# Tuning a helical minibinder against a Mycena protein

The starting design is a 65-residue, two-helix minibinder set against a largely helical surface of a fungal N-terminal domain-containing protein from Mycena. All structures and binding effects described here are computed, not measured.

Target sequence: MPVFALAYGSLGDILATAQLVAKIIIFLRSDHHSVECAETEKELKSLGTDLANLTLILVDDALQASPFALSVASRVKEEVRRCHLLLLRFFEKSSASSGLIHKLLWVASEERALAAFRMHVVERRAALGAVVAMMNSGMLLAVQDRVNQIGTNSQIRDAVQEGVSGLTQLLTMYQQQIVAALHRVPRGVTE

Starting binder: MEEIEKPRKSIEKKYEKAEKVLREIIKIFREVDDDDDDDDDEFEELEEYLFRQLKIRRKIANLLL

Backbone model:
Amino acid sequence: MPVFALAYGSLGDILATAQLVAKIIIFLRSDHHSVECAETEKELKSLGTDLANLTLILVDDALQASPFALSVASRVKEEVRRCHLLLLRFFEKSSASSGLIHKLLWVASEERALAAFRMHVVERRAALGAVVAMMNSGMLLAVQDRVNQIGTNSQIRDAVQEGVSGLTQLLTMYQQQIVAALHRVPRGVTE
Amino acid sequence: MEEIEKPRKSIEKKYEKAEKVLREIIKIFREVDDDDDDDDDEFEELEEYLFRQLKIRRKIANLLL
Repeated sequence: MPVFALAYGSLGDILATAQLVAKIIIFLRSDHHSVECAETEKELKSLGTDLANLTLILVDDALQASPFALSVASRVKEEVRRCHLLLLRFFEKSSASSGLIHKLLWVASEERALAAFRMHVVERRAALGAVVAMMNSGMLLAVQDRVNQIGTNSQIRDAVQEGVSGLTQLLTMYQQQIVAALHRVPRGVTE
Repeated sequence: MEEIEKPRKSIEKKYEKAEKVLREIIKIFREVDDDDDDDDDEFEELEEYLFRQLKIRRKIANLLL
């Protein structure tokens, strides 16, 4: 019961967070220039994809069978909330700064602020990826136990194998995207 | 047997909300990417993947009930 309530509530938070991602992308396109706006938009689209994939994982009933189900569901709620707060703070600051002067010119300090925001988005994406990996591990164990109890149903076995392949592919994509995002950080920042 | 219906209704409610969330996310990002660029094909592939995975997971949940 508590795992279901946490998962169900997180779906609404995910939707709200995705809506905020879209608003920020529209803002960046309307007042943007520069490579940093394009890189930030790319990172935000990737975060949107992460949120969609997290939705898939949250609905799986194998999560409720996992011995770590409650702690994982609580961690998901917290990480989605952190993403939402990060995006909300940026959007409110950017909207307040959209006065006449800011619409006409971007300055170097705003580019540094945007790069810092993108780095925070990368950090949130990495945290989401870690939670996804925890969920996948627990879900695979729970599904295997259930399949063993049901016996040799070929439709169940095929569906499970397809689902496992999809989750493995997602983890690989997360790892590659995070590494690529880290390599796009200017070298002077990583000192 | 009647004791199974309540867990099945819970599962269906959760998957209905998840489907709604996915459709809204896809709609939002499709509207954001509507700048006549080539990414429409990539987004359609993502959409197909997400709903195929949702369908598979829903099927597993009902079979394991």

The binder's first helix lays Val21, Leu22, Ile25, Phe29 and Val32 along a mostly nonpolar stretch that includes target Leu15, Ala18, Ile25 and Ala52. Its second helix covers target Leu56 and reaches Val160 and Leu167. Salt bridges join binder Lys14 to target Asp61, binder Arg57 to target Asp60, and binder Asp33 to target Arg29 and Lys45.

Each mutant carries substitutions in the binder and is compared with the template, the best design so far.

## 1. I28A and D39E

Together, I28A and D39E are expected to enhance affinity. Binder Ile28 lay against target Gln19 and Ala22, whereas alanine only grazes Ala22. Glu39, one carbon longer than aspartate, turns a marginal contact with target Lys45 into a salt bridge. That reach may explain the gain, though neither substitution is tested alone. This becomes the template.

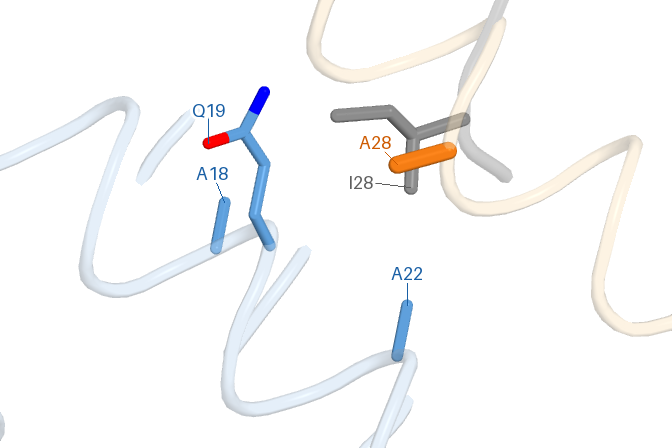
I28A beside target Ala18, Gln19 and Ala22, with the old side chain gray, the new one orange and target residues blue. Each close-up shows one of several predicted models, with close polar atoms joined by dashes; the text counts only contacts that most of the models share.

## 2. K14R and Q53S

K14R with Q53S gives a predicted gain, and both are kept. Arg14 preserves the lysine's salt bridge to target Asp61 and hydrogen bond to the Val59 backbone. Ser53 gives up most of the glutamine's contact, but binder Tyr49 and Arg52 now meet target Leu170, and Tyr49 hydrogen-bonds to target Asn53. The smaller residue may let its neighbors settle closer.

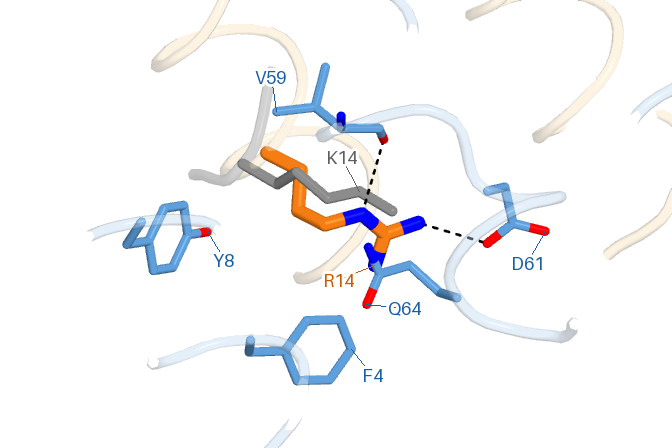
K14R near target Phe4, Tyr8, Val59 and Asp61.

## 3. E24R and D38E

Predicted affinity is about the same with E24R and D38E, so the template stays. Binder residue 24 rests against target Leu15 with either charge, suggesting that the side chain's hydrocarbon stem is what counts. Residue 38 makes no lasting contact in either form.

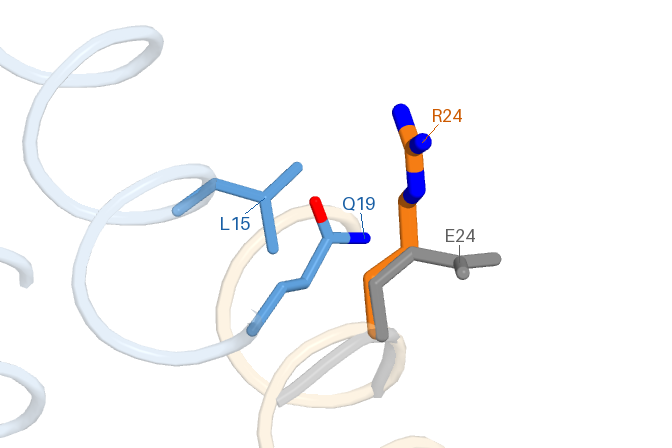
E24R beside target Leu15 and Gln19.

## 4. M1S and P7K

M1S and P7K are expected to enhance affinity and join the template. Neither position holds a contact before or after, so the interface offers no explanation. Removing a proline could steady the binder's first helix.

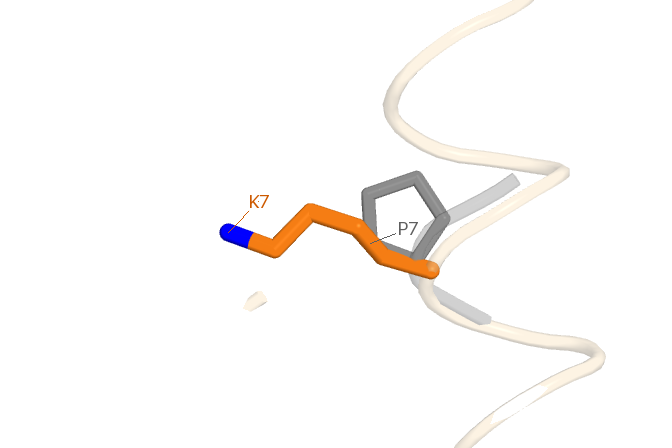
P7K, with no target residue close enough to draw.

## 5. R14H and L50E

A large predicted loss follows R14H and L50E, and both are discarded. Shorter and mostly neutral, His14 still touches target Phe4 but loses the Asp61 salt bridge and the Val59 hydrogen bond. Glu50 puts a charge against nonpolar target Ala52 and Leu56, where shedding water is probably costly. Either could be responsible.

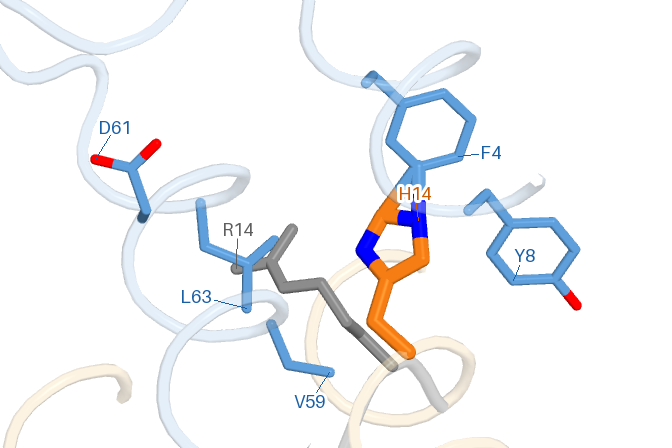
R14H near target Phe4, Val59 and Asp61.

## 6. I25A and A28L

I25A with A28L is expected to reduce affinity sharply, so neither is kept. Binder Ile25 sat between target Ala18 and Ala52, and alanine reaches neither, probably leaving a hollow. Leu28 merely touches target Gln19, as the template's alanine does, so the extra bulk brings no new partner.

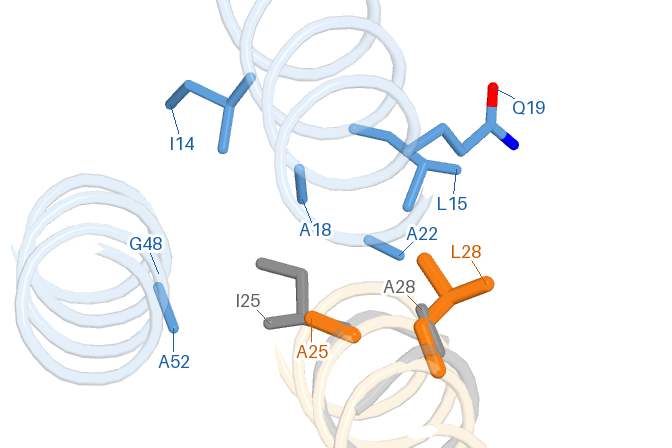
I25A and A28L near target Ala18, Gln19 and Ala52.

## 7. Y15L, F29L, I56E and R57H

Combining Y15L, F29L, I56E and R57H produces a large predicted loss, and the template stands. The mutant cannot be placed reliably, so only the old contacts are informative. Binder Tyr15 lay on target Val59, Phe29 on Val21, Ile25 and Gly48, and Ile56 on Gly163, Gly166 and Leu167. Binder Arg57 bonded to target Asp60 and Asn136. Shrinking two aromatics, charging a nonpolar contact and shortening the arginine could each contribute.

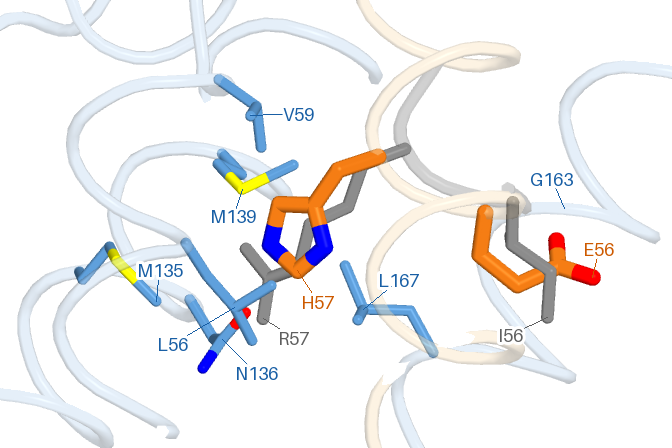
R57H and I56E near target Leu56, Asn136, Gly163 and Leu167.

## 8. D33S and I56H

D33S and I56H leave predicted affinity essentially unchanged and are not adopted. Ser33 gives up the salt bridges to target Arg29 and Lys45, which hints that they are dispensable. His56 still covers target Gly166 and Leu167, so this spot seems to accept a ring.

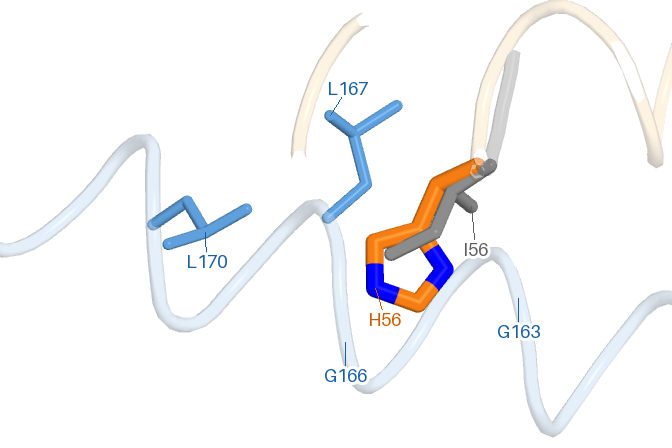
I56H against target Gly163, Gly166 and Leu167.

## 9. L54Y and A61E

L54Y plus A61E is expected to reduce affinity and is dropped. Tyr54 touches target Leu56 just as leucine did. Glu61 gains a backbone hydrogen bond but brings its negative charge close to target Asp60 and Asp61, making repulsion the likelier cause. Binder Tyr15 also loses its hydrogen bond to the backbone there.

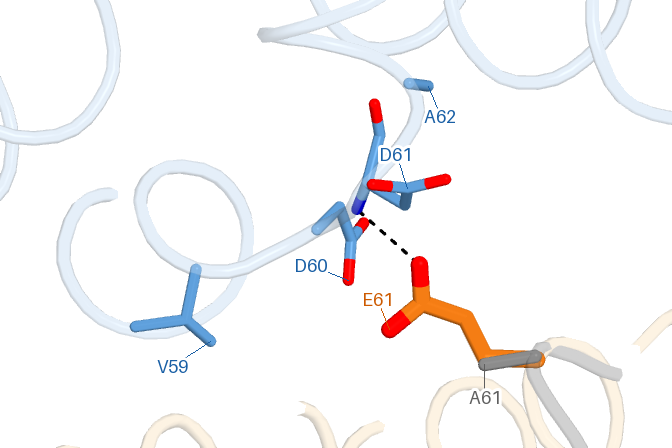
A61E beside target Asp60 and Asp61.

## 10. L50W and R57L

With L50W and R57L, the predicted loss is large and the template is retained. Leu57 keeps contact with target Leu167 but cannot replace the arginine's bonds to Asp60 and Asn136. Trp50 adds a hydrogen bond to target Asn53, yet binder Tyr49 loses its own, and binder Ile25 leaves target Ala52. The bulky ring may be crowding its neighbors.

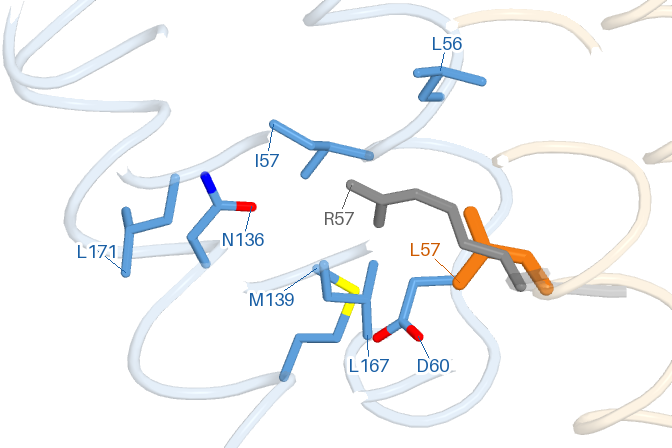
R57L near target Asp60, Asn136 and Leu167.

## 11. R14K and V32I

R14K and V32I make no clear difference to predicted affinity and are left out. Lys14 retains the salt bridge to target Asp61, while Ile32 covers target Ala22, Ile25 and Ile26 as valine did. Either positive residue seems to serve at 14, which points toward Q53S as the source of the gain in mutant 2.

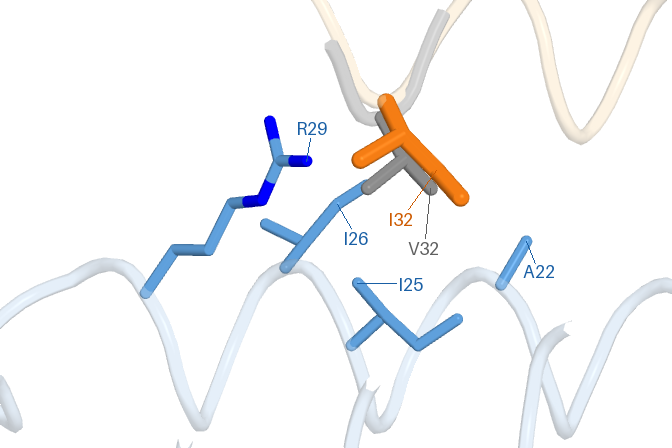
V32I against target Ala22, Ile25, Ile26 and Arg29.

## 12. K17G and E39V

The pair K17G and E39V is predicted to be roughly neutral, so the template holds. Gly17 abandons target Tyr8 and Leu11, and Val39 loses the Lys45 salt bridge. Both contacts appear expendable here, which weakens the salt-bridge explanation for mutant 1.

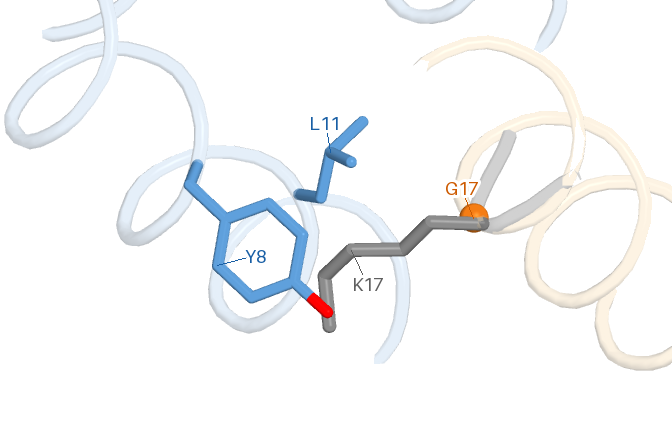
K17G near target Tyr8 and Leu11.

## 13. D33A, D41E, F51M and K55S

D33A, D41E, F51M and K55S bring a predicted gain and form the new template. Ala33 surrenders the bridges to target Arg29 and Lys45, but binder Glu39 now pairs with both, and binder Phe43 meets Lys45. The other three positions stay clear of the target. Less crowding among the binder's acids might help, but no single substitution can be credited.

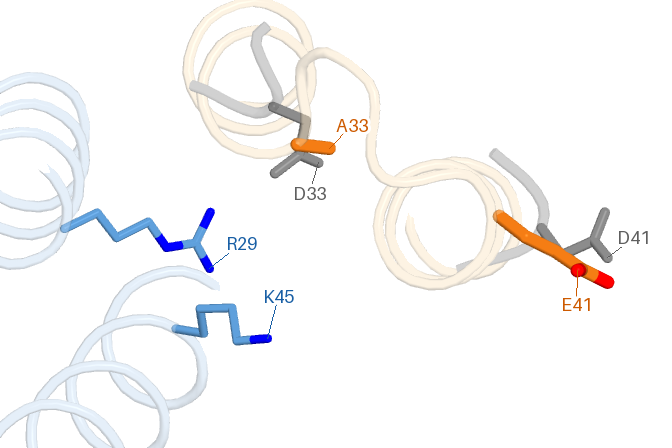
D33A and D41E, with target Arg29 and Lys45.

## 14. D38E and L63A

No appreciable change is predicted for D38E and L63A, and neither is carried forward. Residue 38 again stays off the target. Ala63 loses most of the leucine's contact with target Ala159 and Val160, suggesting that this position near the binder's end contributes little.

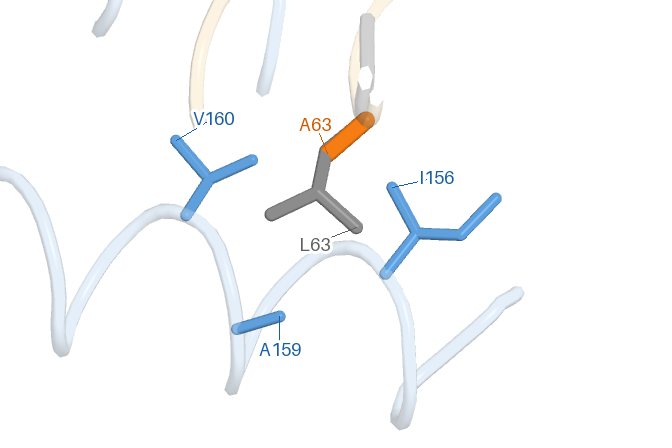
L63A near target Ile156, Ala159 and Val160.

## 15. A18I, E39G, L50Y and S53E

A18I, E39G, L50Y and S53E are expected to reduce affinity greatly and are rejected. Ile18 spreads from target Val59 onto Tyr8, Leu11, Thr55 and Leu58, and Tyr50 hydrogen-bonds to target Asn53, but added contacts can reflect crowding. Glu53 sets a charge against target Leu56. Gly39 removes the bridges to target Arg29 and Lys45 and may loosen the helix.

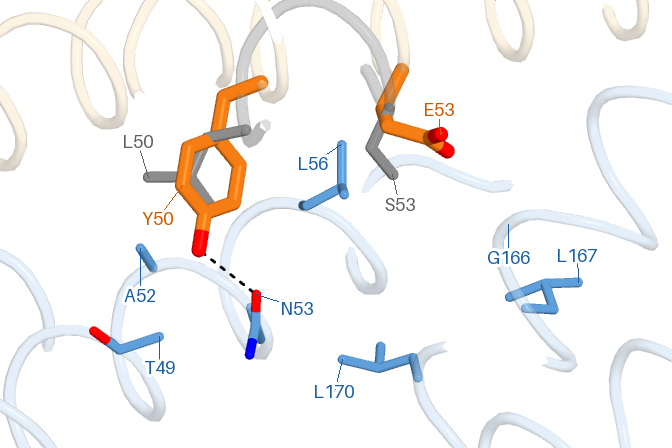
L50Y and S53E near target Ala52, Asn53 and Leu56.

## 16. R14L, E39Q, L54V and I60Y

R14L, E39Q, L54V and I60Y lead to a large predicted loss, leaving the template in place. Leu14 and Gln39 still touch the target but forfeit their salt bridges, and Val54 scarcely reaches target Leu56. Binder Ile60 nestled among target Val143, Gly163 and Val164, while tyrosine finds no stable contact, perhaps because it is too large.

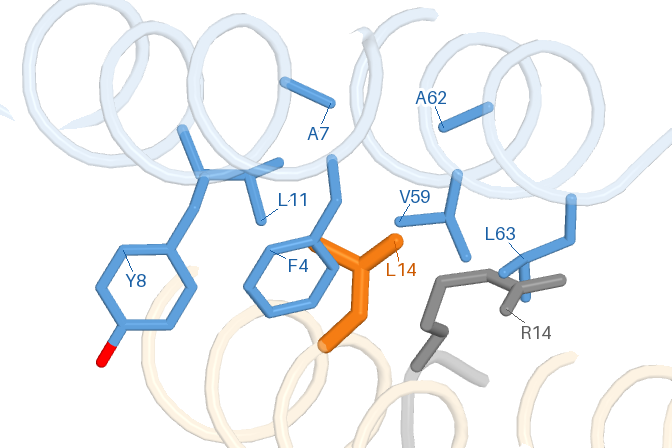
R14L near target Phe4, Ala7 and Tyr8.

## What the target wants from a binder

Mutant 13 is the best design, with a confidently modelled interface and a large predicted gain over the start. It carries M1S, P7K, K14R, I28A, D33A, D39E, D41E, F51M, Q53S and K55S.

Final binder: SEEIEKKRKSIEKRYEKAEKVLREIIKAFREVADDDDDEDEEFEELEEYLMRSLSIRRKIANLLL

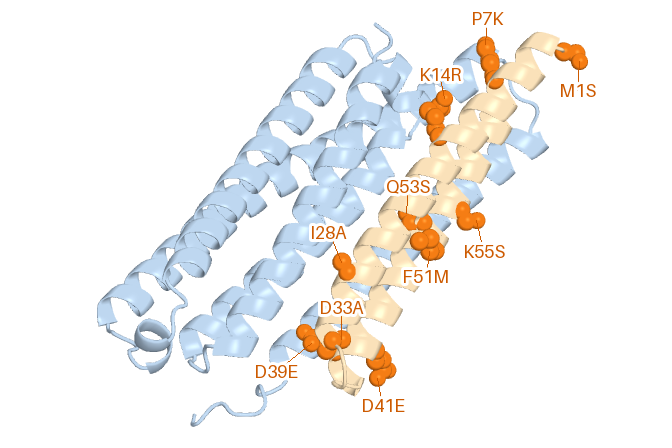
The final complex, with the target pale blue, the binder pale orange and side chains that differ from the start as orange spheres.

Because substitutions came in groups, the preferences at single positions are inferences. The predictions favor a nonpolar core of well-matched size: binder Ile25 between target Ala18 and Ala52, Phe29 over Val21 and Gly48, Leu50 and Leu54 at Leu56, and Ile60 among Val143 and Val164. Small residues seem to suit binder positions 18, 28 and 53.

They also favor long, positive side chains facing the target's acidic pair: arginine or lysine at binder position 14 for Asp61, and arginine at 57 for Asp60. Salt bridges to target Arg29 and Lys45 look more negotiable, and binder positions 17, 24, 38 and 63 tolerate the changes tried.

The features to avoid are those that accompany predicted losses: an acid at binder position 50, 53 or 61, a large aromatic at 50 or 60, a truncated Ile25, and loss of the positive charge at 14 or 57.